The target is an acyl-CoA thioesterase from Gemmatimonadota.

Target sequence: MRDDMSLASGAFEPTRLRVRYAETDQMGRAHHMHYLAWFELGRTDLLRAAGVAYSKIEQEGVKLPVSHVEIEYRGPVRYDELVDVYTRVSGVRSRTVTFTYLAVRAETGDELAAGSTRLVCTDDKGKPRRIPPHLIDVLESLKANAHAWPES

Starting binder sequence: MIQRLKIYIPYYHDGKWYRMKAWVERDTDTGDLKSRAESEDGNPDKEKEFIADAEELIRLFMQ

The two are predicted to dock like this:
Amino acid sequence: MRDDMSLASGAFEPTRLRVRYAETDQMGRAHHMHYLAWFELGRTDLLRAAGVAYSKIEQEGVKLPVSHVEIEYRGPVRYDELVDVYTRVSGVRSRTVTFTYLAVRAETGDELAAGSTRLVCTDDKGKPRRIPPHLIDVLESLKANAHAWPES
Amino acid sequence: MIQRLKIYIPYYHDGKWYRMKAWVERDTDTGDLKSRAESEDGNPDKEKEFIADAEELIRLFMQ
């Protein structure tokens, strides 16, 4: 699915996932709650591609819990369909980073959900702290390149 | 810390599409929740349903 992140039209490739039966209700529709997990896959993929995998950040004693989520559901998705999640950094502050997301049905391009998350940088005990400078540099670089959504 | 979740969801009722807006705040130190919903058609049963969904969501995914 993801072959070469460096060659997409100057942007990171979307995260592609297939809707699992366990993620659907009795009518075969994916439960809304799973988009937060899909958004998480998107932002962790984005950070990994930039060389700052979330697991490496945590090894430095830094955590990035989510403090704010906004999500707008736009259309249903069903078992076994492919979903592409486009993720970008939209804001960077001394202690917070904001990501935005667009989930689409891969086959048709139909918009399924859009949203944002704000993550607060904390130490291991949950106390807010400044984002480390090397991570700030990467996040600002990702933000500067964030205009690269693929066109439908 | 205070976590915040805001959700906008379409729902179908009596042959027509409406929008739901739901909010939840969670105090991670106490576990306290504050929540509300506003349905476009003034549908209190749907509002209760989406509040319950939003409260479950914030507990499961925003730790």
């Amino acid at each position: 699915m993801r072959d070469d992140m460096s060659l997409a039209s100057g942007a990171f490739e979307p995260t592609r996932l297939r809707v699992r039966y366990a993620e659907t209700d009795q009518m075969g529709r994916a439960h809304h709650m799973h988009y937060l997990a899909w958004f998480e896959l998107g932002r962790t993929d984005l950070l990994r591609a930039a060389g700052v995998a979330y697991s490496k950040i945590e090894q430095e004693g830094v955590k990035l819990p989510v403090s704010h989520v906004e999500i707008e559901y736009r259309g249903p998705v069903r078992y076994d369909e492919l979903v592409d999640v486009y993720t970008r950094v939209s804001g960077v502050r001394s202690r917070t980073v904001t990501f935005t997301y667009l989930a689409v049905r891969a086959e048709t391009g139909d918009e399924l959900a859009a949203g944002s998350t704000r993550l607060v940088c904390t130490d291991d005990k949950g106390k807010p702290r400044r984002i480390p400078p090397h991570l700030i540099d990467v996040l600002e670089s990702l933000k500067a390149n964030a205009h690269a959504w693929p066109e439908s | 810390m205070i976590q915040r979740l805001k959700i906008y969801i379409p729902y179908y009722h009596d042959g027509k599409w409406y929008r739901m807006k739901a909010w939840v705040e969670r105090d991670t130190d106490t576990g306290d929740l504050k929540s509300r919903a506003e349905s476009e058609d003034g549908n209190p049963d749907k509002e209760k349903e989406f509040i319950a969904d939003a409260e479950e969501l914030i507990r499961l995914f925003m730790q």

All structures here are computed, and every binding outcome is a prediction drawn from their interfaces, not a measurement.

What happens with isoleucine in place of the binder's Tyr8? This first-strand tyrosine touches the target's Glu70 and Glu72 and makes backbone hydrogen bonds with Ile71 and Tyr73.

Prediction: The mutant binds better and becomes the incumbent, the best design so far. Ile8 keeps the backbone bonds and the Glu72 contact but leaves Glu70, which forms a salt bridge with the binder's Lys6. A compact, beta-branched side chain probably suits the strand and may give that lysine room.

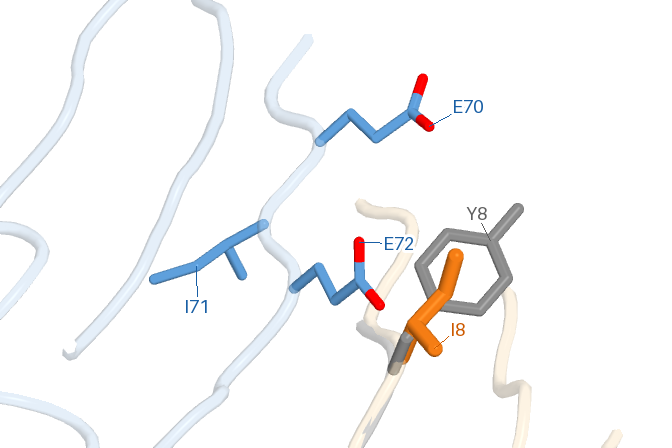
Isoleucine (orange) in place of Tyr8 (gray), with the target's Glu70, Ile71 and Glu72 in blue. The close-ups each come from a single predicted structure, whose polar contacts are dashed; the text goes by what most predictions agree on, which may be fewer bonds.

How does the incumbent fare with histidine in place of Gln3 and tyrosine in place of Ile8? Gln3 only grazes the target's Val66 and Ser67, while Ile8 rests against Glu72.

Prediction: Binding is worse. His3 meets Ser67 and Tyr8 returns to Glu70, but the binder loses its Lys6 salt bridge and contacts from Met1 and Leu60. Tyrosine may crowd the lysine, though either edit could be responsible.

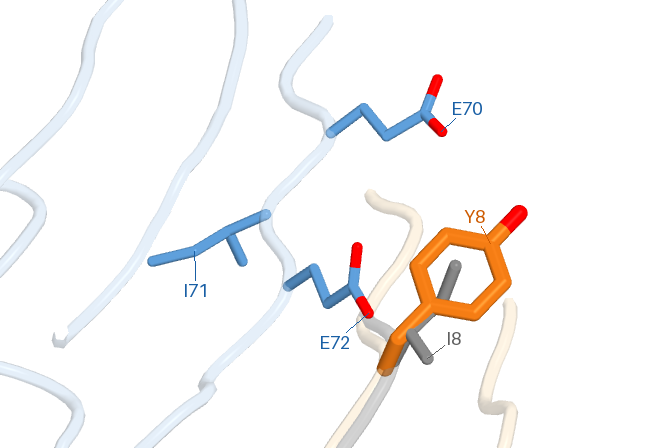
Tyrosine in place of Ile8, near the target's Glu70, Ile71 and Glu72.

What about histidine in place of Arg4 and alanine in place of Leu57? Arg4 lies against the target's His68, its backbone bonded to Ser67 and Val69. Leu57, in the binder's helix, touches the target's helical Met33 and Leu36.

Prediction: The pair boosts binding and is carried forward. His4 preserves the arginine's contacts, while Ala57 hardly reaches the target. Met33 trades the binder's Leu60 for Phe61, so a smaller residue 57 may let the helix settle differently. Neither edit can take the credit alone.

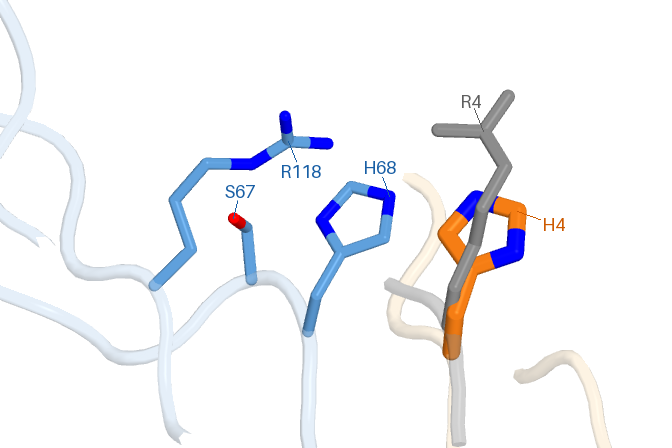
Histidine in place of Arg4, with the target's Ser67, His68 and Arg118.

Suppose the binder has arginine in place of both Lys6 and Ala57? Lys6 pairs its backbone with the target's Val69 and Ile71 and its charge with Glu70. Ala57 just brushes Met33 and Leu36.

Prediction: This mutant binds far worse. Arg6 keeps the backbone bonds and touches Glu70, but without a salt bridge. Arg57 presses on Met33, bringing bulk and charge to a hydrophobic patch. Either could contribute to the drop.

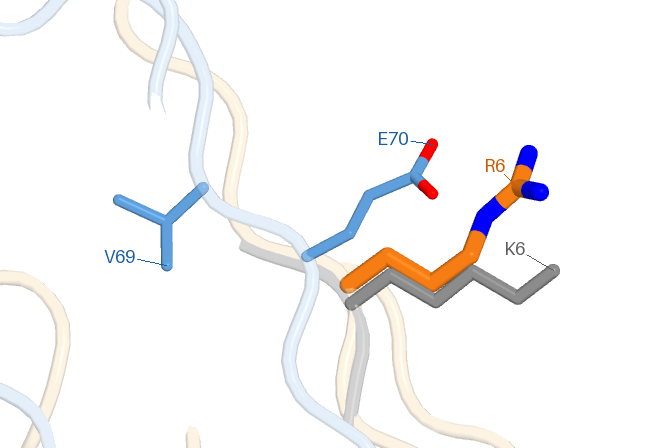
Arginine in place of Lys6, beside the target's Val69 and Glu70.

Does asparagine in place of Gln63 matter? This residue ends the binder and has no stable contact with the target.

Prediction: Binding is about the same, and the incumbent stays. Asn63 makes no lasting contact either, which probably explains the indifference.

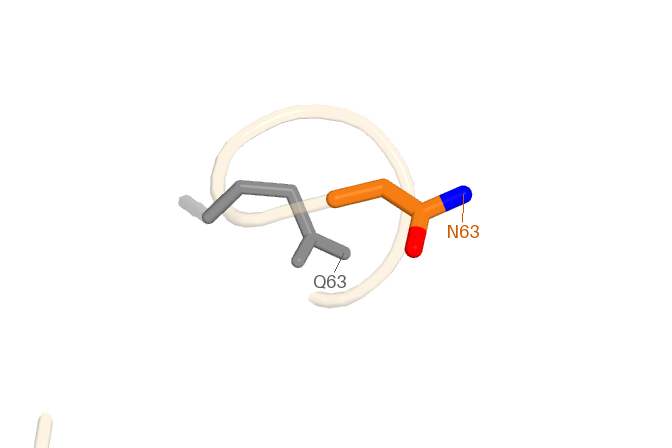
Asparagine in place of Gln63, with no target residue near enough to show.

What follows from leucine in place of Arg19? From the binder's second strand, this arginine forms a salt bridge with the target's Glu72.

Prediction: Little changes, and the edit is not kept. Leu19 has no steady hold on the target, so the lost bridge seems dispensable, as charge pairs exposed to water often are.

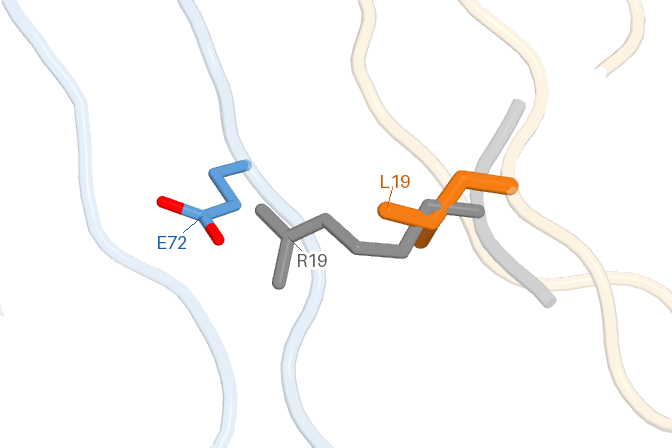
Leucine in place of Arg19, with the target's Glu72.

And tyrosine in place of His4, together with asparagine in place of Arg19? His4 sits against the target's His68, and Arg19 pairs with Glu72.

Prediction: These edits diminish binding. Tyr4 retains the histidine's contacts, while Asn19 loses the salt bridge. Since leucine loses that bridge harmlessly, suspicion falls on the larger ring at position 4, though asparagine's poor fit to strands could also matter.

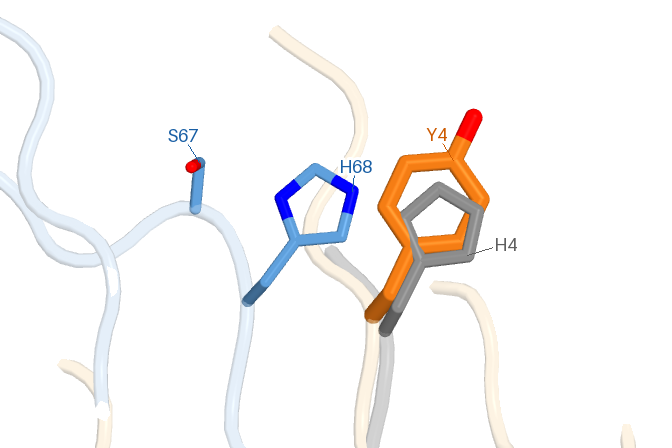
Tyrosine in place of His4, near the target's Ser67 and His68.

How does valine in place of Gln3 do? In the incumbent, this glutamine hydrogen-bonds to the backbone of the target's Val66.

Prediction: The mutant binds about as well, so Gln3 remains. Val3 gives up the hydrogen bond and touches Ser67, which the binder's Met1 leaves. The exchanges may roughly cancel.

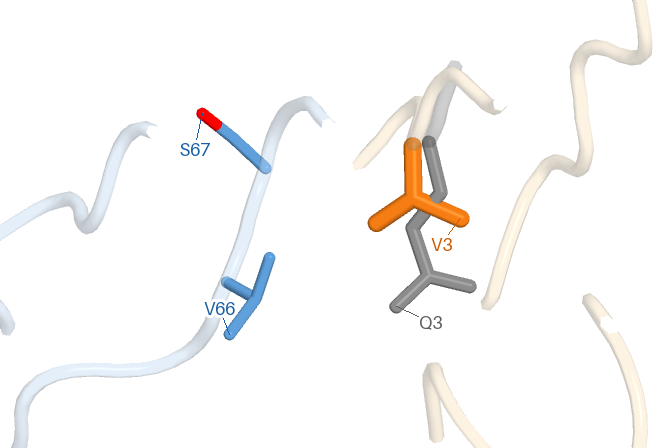
Valine in place of Gln3, with the target's Val66 and Ser67.

What does arginine in place of Met62 bring? The methionine, in the binder's tail, lies against the target's Val66, His68 and Val69.

Prediction: Binding is essentially unchanged, and the incumbent stands. Arg62 forms a salt bridge with Glu40 and a backbone bond with Val66. The binder's Phe61 shifts from Met33 and Ala37 toward Val66 and Val69, while Ala57 gains Met33 and Ile7 loses Ile71. The gains apparently only offset the losses.

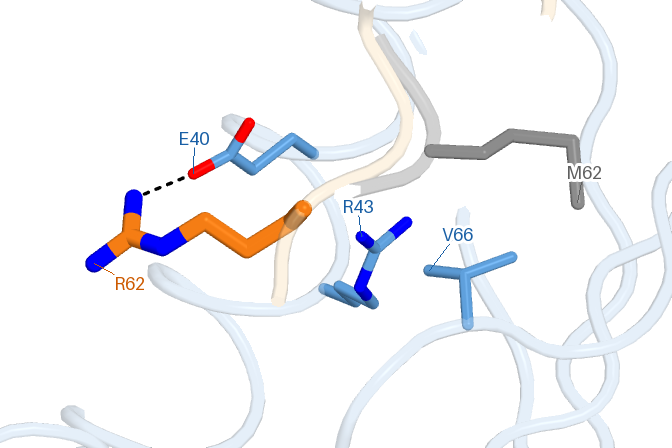
Arginine in place of Met62, with the old binder overlaid on the new pose and the target's Glu40, Arg43 and Val66 drawn.

Is anything different with phenylalanine in place of Ile7? This first-strand residue of the binder touches the target's Ile71 and Tyr73.

Prediction: Binding holds level, and Ile7 stays. The ring keeps Ile71 and swaps Tyr73 for His32, suggesting that the site accepts hydrophobic side chains of different shapes.

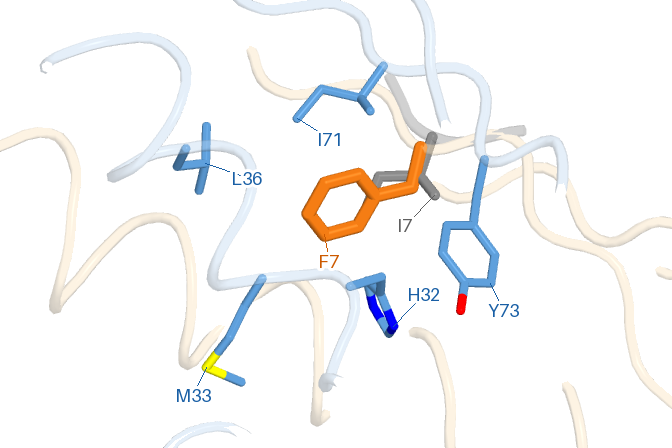
Phenylalanine in place of Ile7, among the target's His32, Met33, Leu36, Ile71 and Tyr73.

What if the binder has arginine in place of His4 and tyrosine in place of Ile8? The outgoing side chains touch the target's His68 and Glu72, respectively.

Prediction: Restoring these starting residues diminishes binding, even though Arg4 adds a hydrogen bond to His68 and Tyr8 reaches Glu70. The contacts do not explain the loss, but it agrees with the earlier preference for isoleucine at position 8.

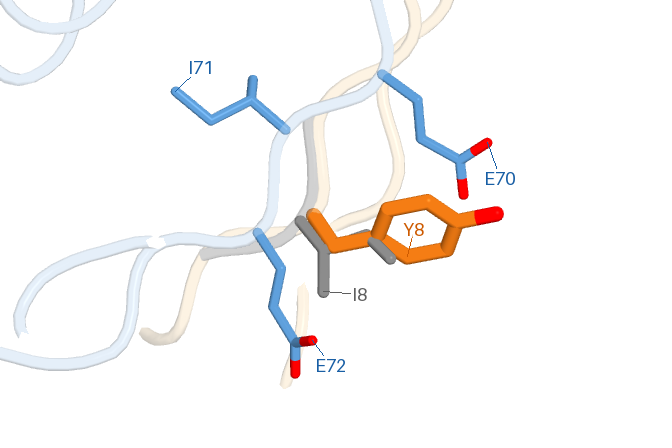
Tyrosine in place of Ile8, alongside the target's Glu70, Ile71 and Glu72.

What comes of valine in place of Ala22? The alanine sits in the binder's second strand, with no regular target contact.

Prediction: The mutant binds better and takes over as incumbent. Val22 also stays clear of the target, so any benefit is presumably indirect. Valine favors strands and may steady the sheet that presents the binding edge.

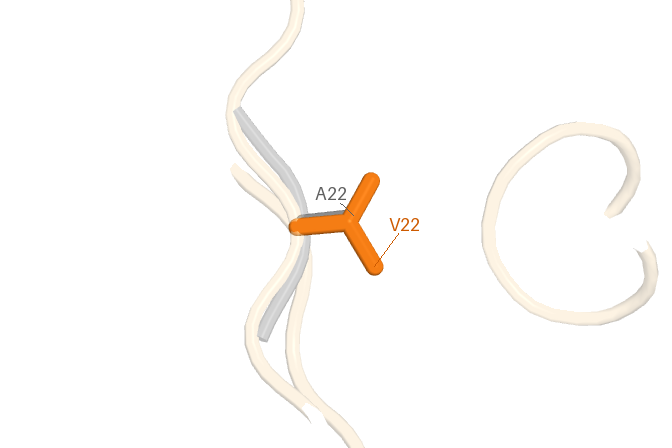
Valine in place of Ala22, with no target residue close enough to draw.

How about tryptophan in place of Lys6 and tyrosine in place of Phe61? Lys6 forms its salt bridge with the target's Glu70, and Phe61, in the binder's helix, covers Met33, Leu36 and Ala37.

Prediction: Together they bind worse. Trp6 touches Glu70 but cannot pair with its charge. Tyr61 keeps the hydrophobic contacts and adds a hydrogen bond to His34. The missing bridge is a plausible cause, although the hydroxyl may carry its own cost.

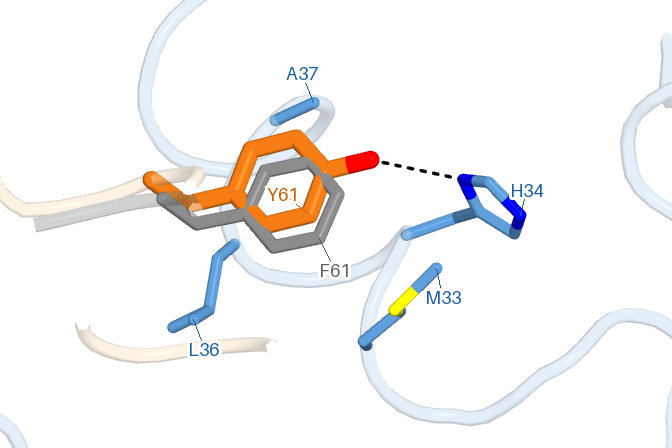
Tyrosine in place of Phe61, with the target's Met33, His34, Leu36 and Ala37.

What is the effect of threonine in place of Ile9? This first-strand isoleucine contacts the target's His32 and Tyr73.

Prediction: There is no appreciable change, and the incumbent remains. Thr9 keeps only Tyr73, and the binder's Asp53 leaves the target's His31. Those lost contacts seem to contribute little.

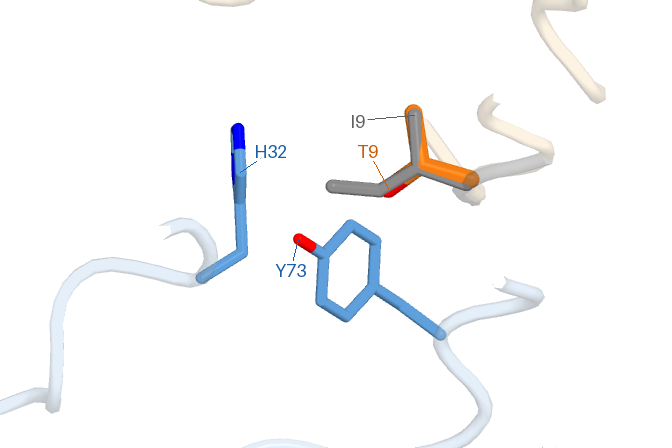
Threonine in place of Ile9, near the target's His32 and Tyr73.

How does the binder respond to phenylalanine in place of Ile8 and isoleucine in place of Pro10? Their side chains currently meet the target's Glu72 and Tyr73, respectively.

Prediction: Binding is diminished. Phe8 keeps the same contacts, but Ile10 loses touch with Tyr73. Losing proline's fit against that ring may hurt, as may another aromatic residue at position 8.

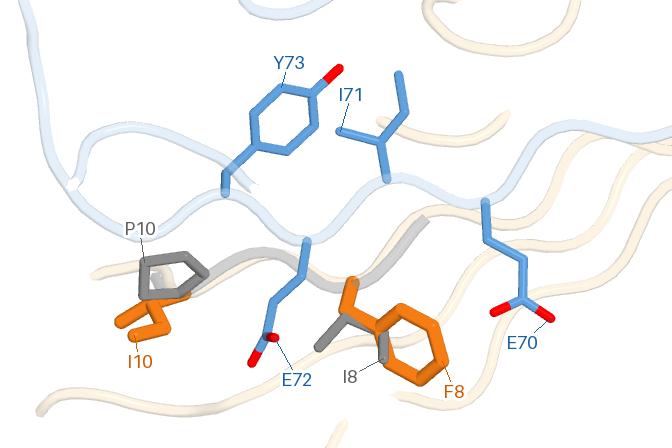
Phenylalanine in place of Ile8 and isoleucine in place of Pro10, with the target's Glu70, Ile71, Glu72 and Tyr73.

What happens with threonine in place of Ile9 and alanine in place of Met20? Ile9 touches the target's His32 and Tyr73, while Met20, in the binder's second strand, has no persistent target contact.

Prediction: The combination boosts binding and becomes the incumbent. Thr9 only skims its two partners, Ala20 makes no steady contact, and the binder's Asp53 again leaves His31. Since threonine alone is neutral, the gain likely comes from Ala20 or the pairing, perhaps through repacking within the binder.

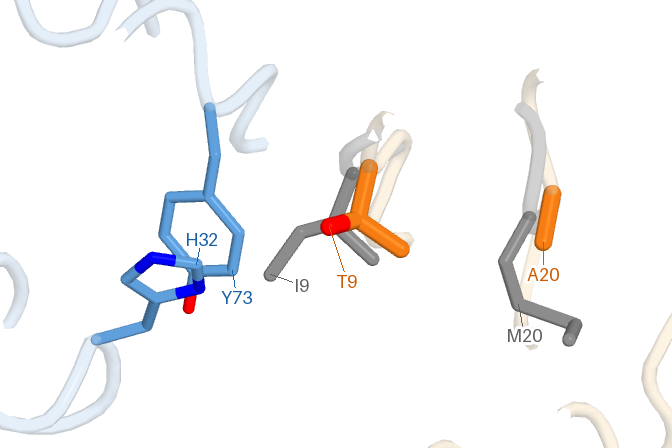
Threonine in place of Ile9 and alanine in place of Met20, with the target's His32 and Tyr73.

This mutant is the best overall, with a confidently modelled interface, and is predicted to bind far better than the start. It carries His4, Ile8, Thr9, Ala20, Val22 and Ala57.

Final binder sequence: MIQHLKIITPYYHDGKWYRAKVWVERDTDTGDLKSRAESEDGNPDKEKEFIADAEEAIRLFMQ

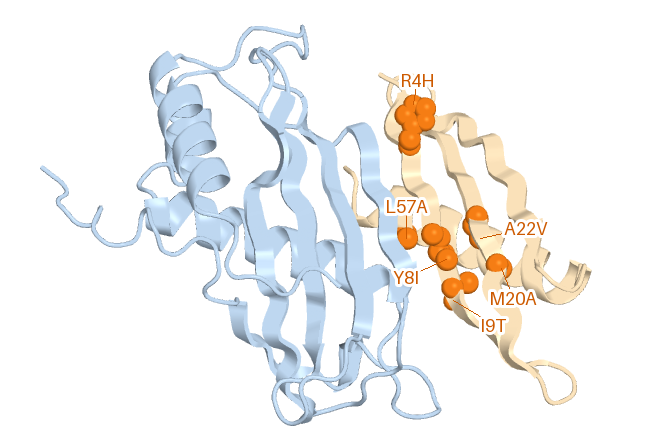
The final complex, with the target pale blue, the binder pale orange and the changed side chains as orange spheres.

The predictions favor a binder that extends the target's sheet, pairing the backbone of binder positions 4, 6 and 8 with the target's Ser67, Val69, Ile71 and Tyr73. Along that strand they favor histidine at 4 beside His68, lysine at 6 for Glu70, isoleucine at 8 beside Glu72, hydrophobic residues at 5 and 7, and proline at 10 against Tyr73. The target's Met33, Leu36 and Ala37 appear to suit phenylalanine at binder position 61 with a small residue at 57. Away from the interface, valine at 22 is favored, as is alanine at 20 alongside threonine at 9.

Tyrosine at binder position 8 is best avoided. Tyrosine at 4, phenylalanine at 8, arginine at 57 and replacements for Lys6 or Pro10 also look risky, though each is tested only alongside another edit. Salt bridges to the target's Glu40 or Glu72 bring no clear predicted benefit.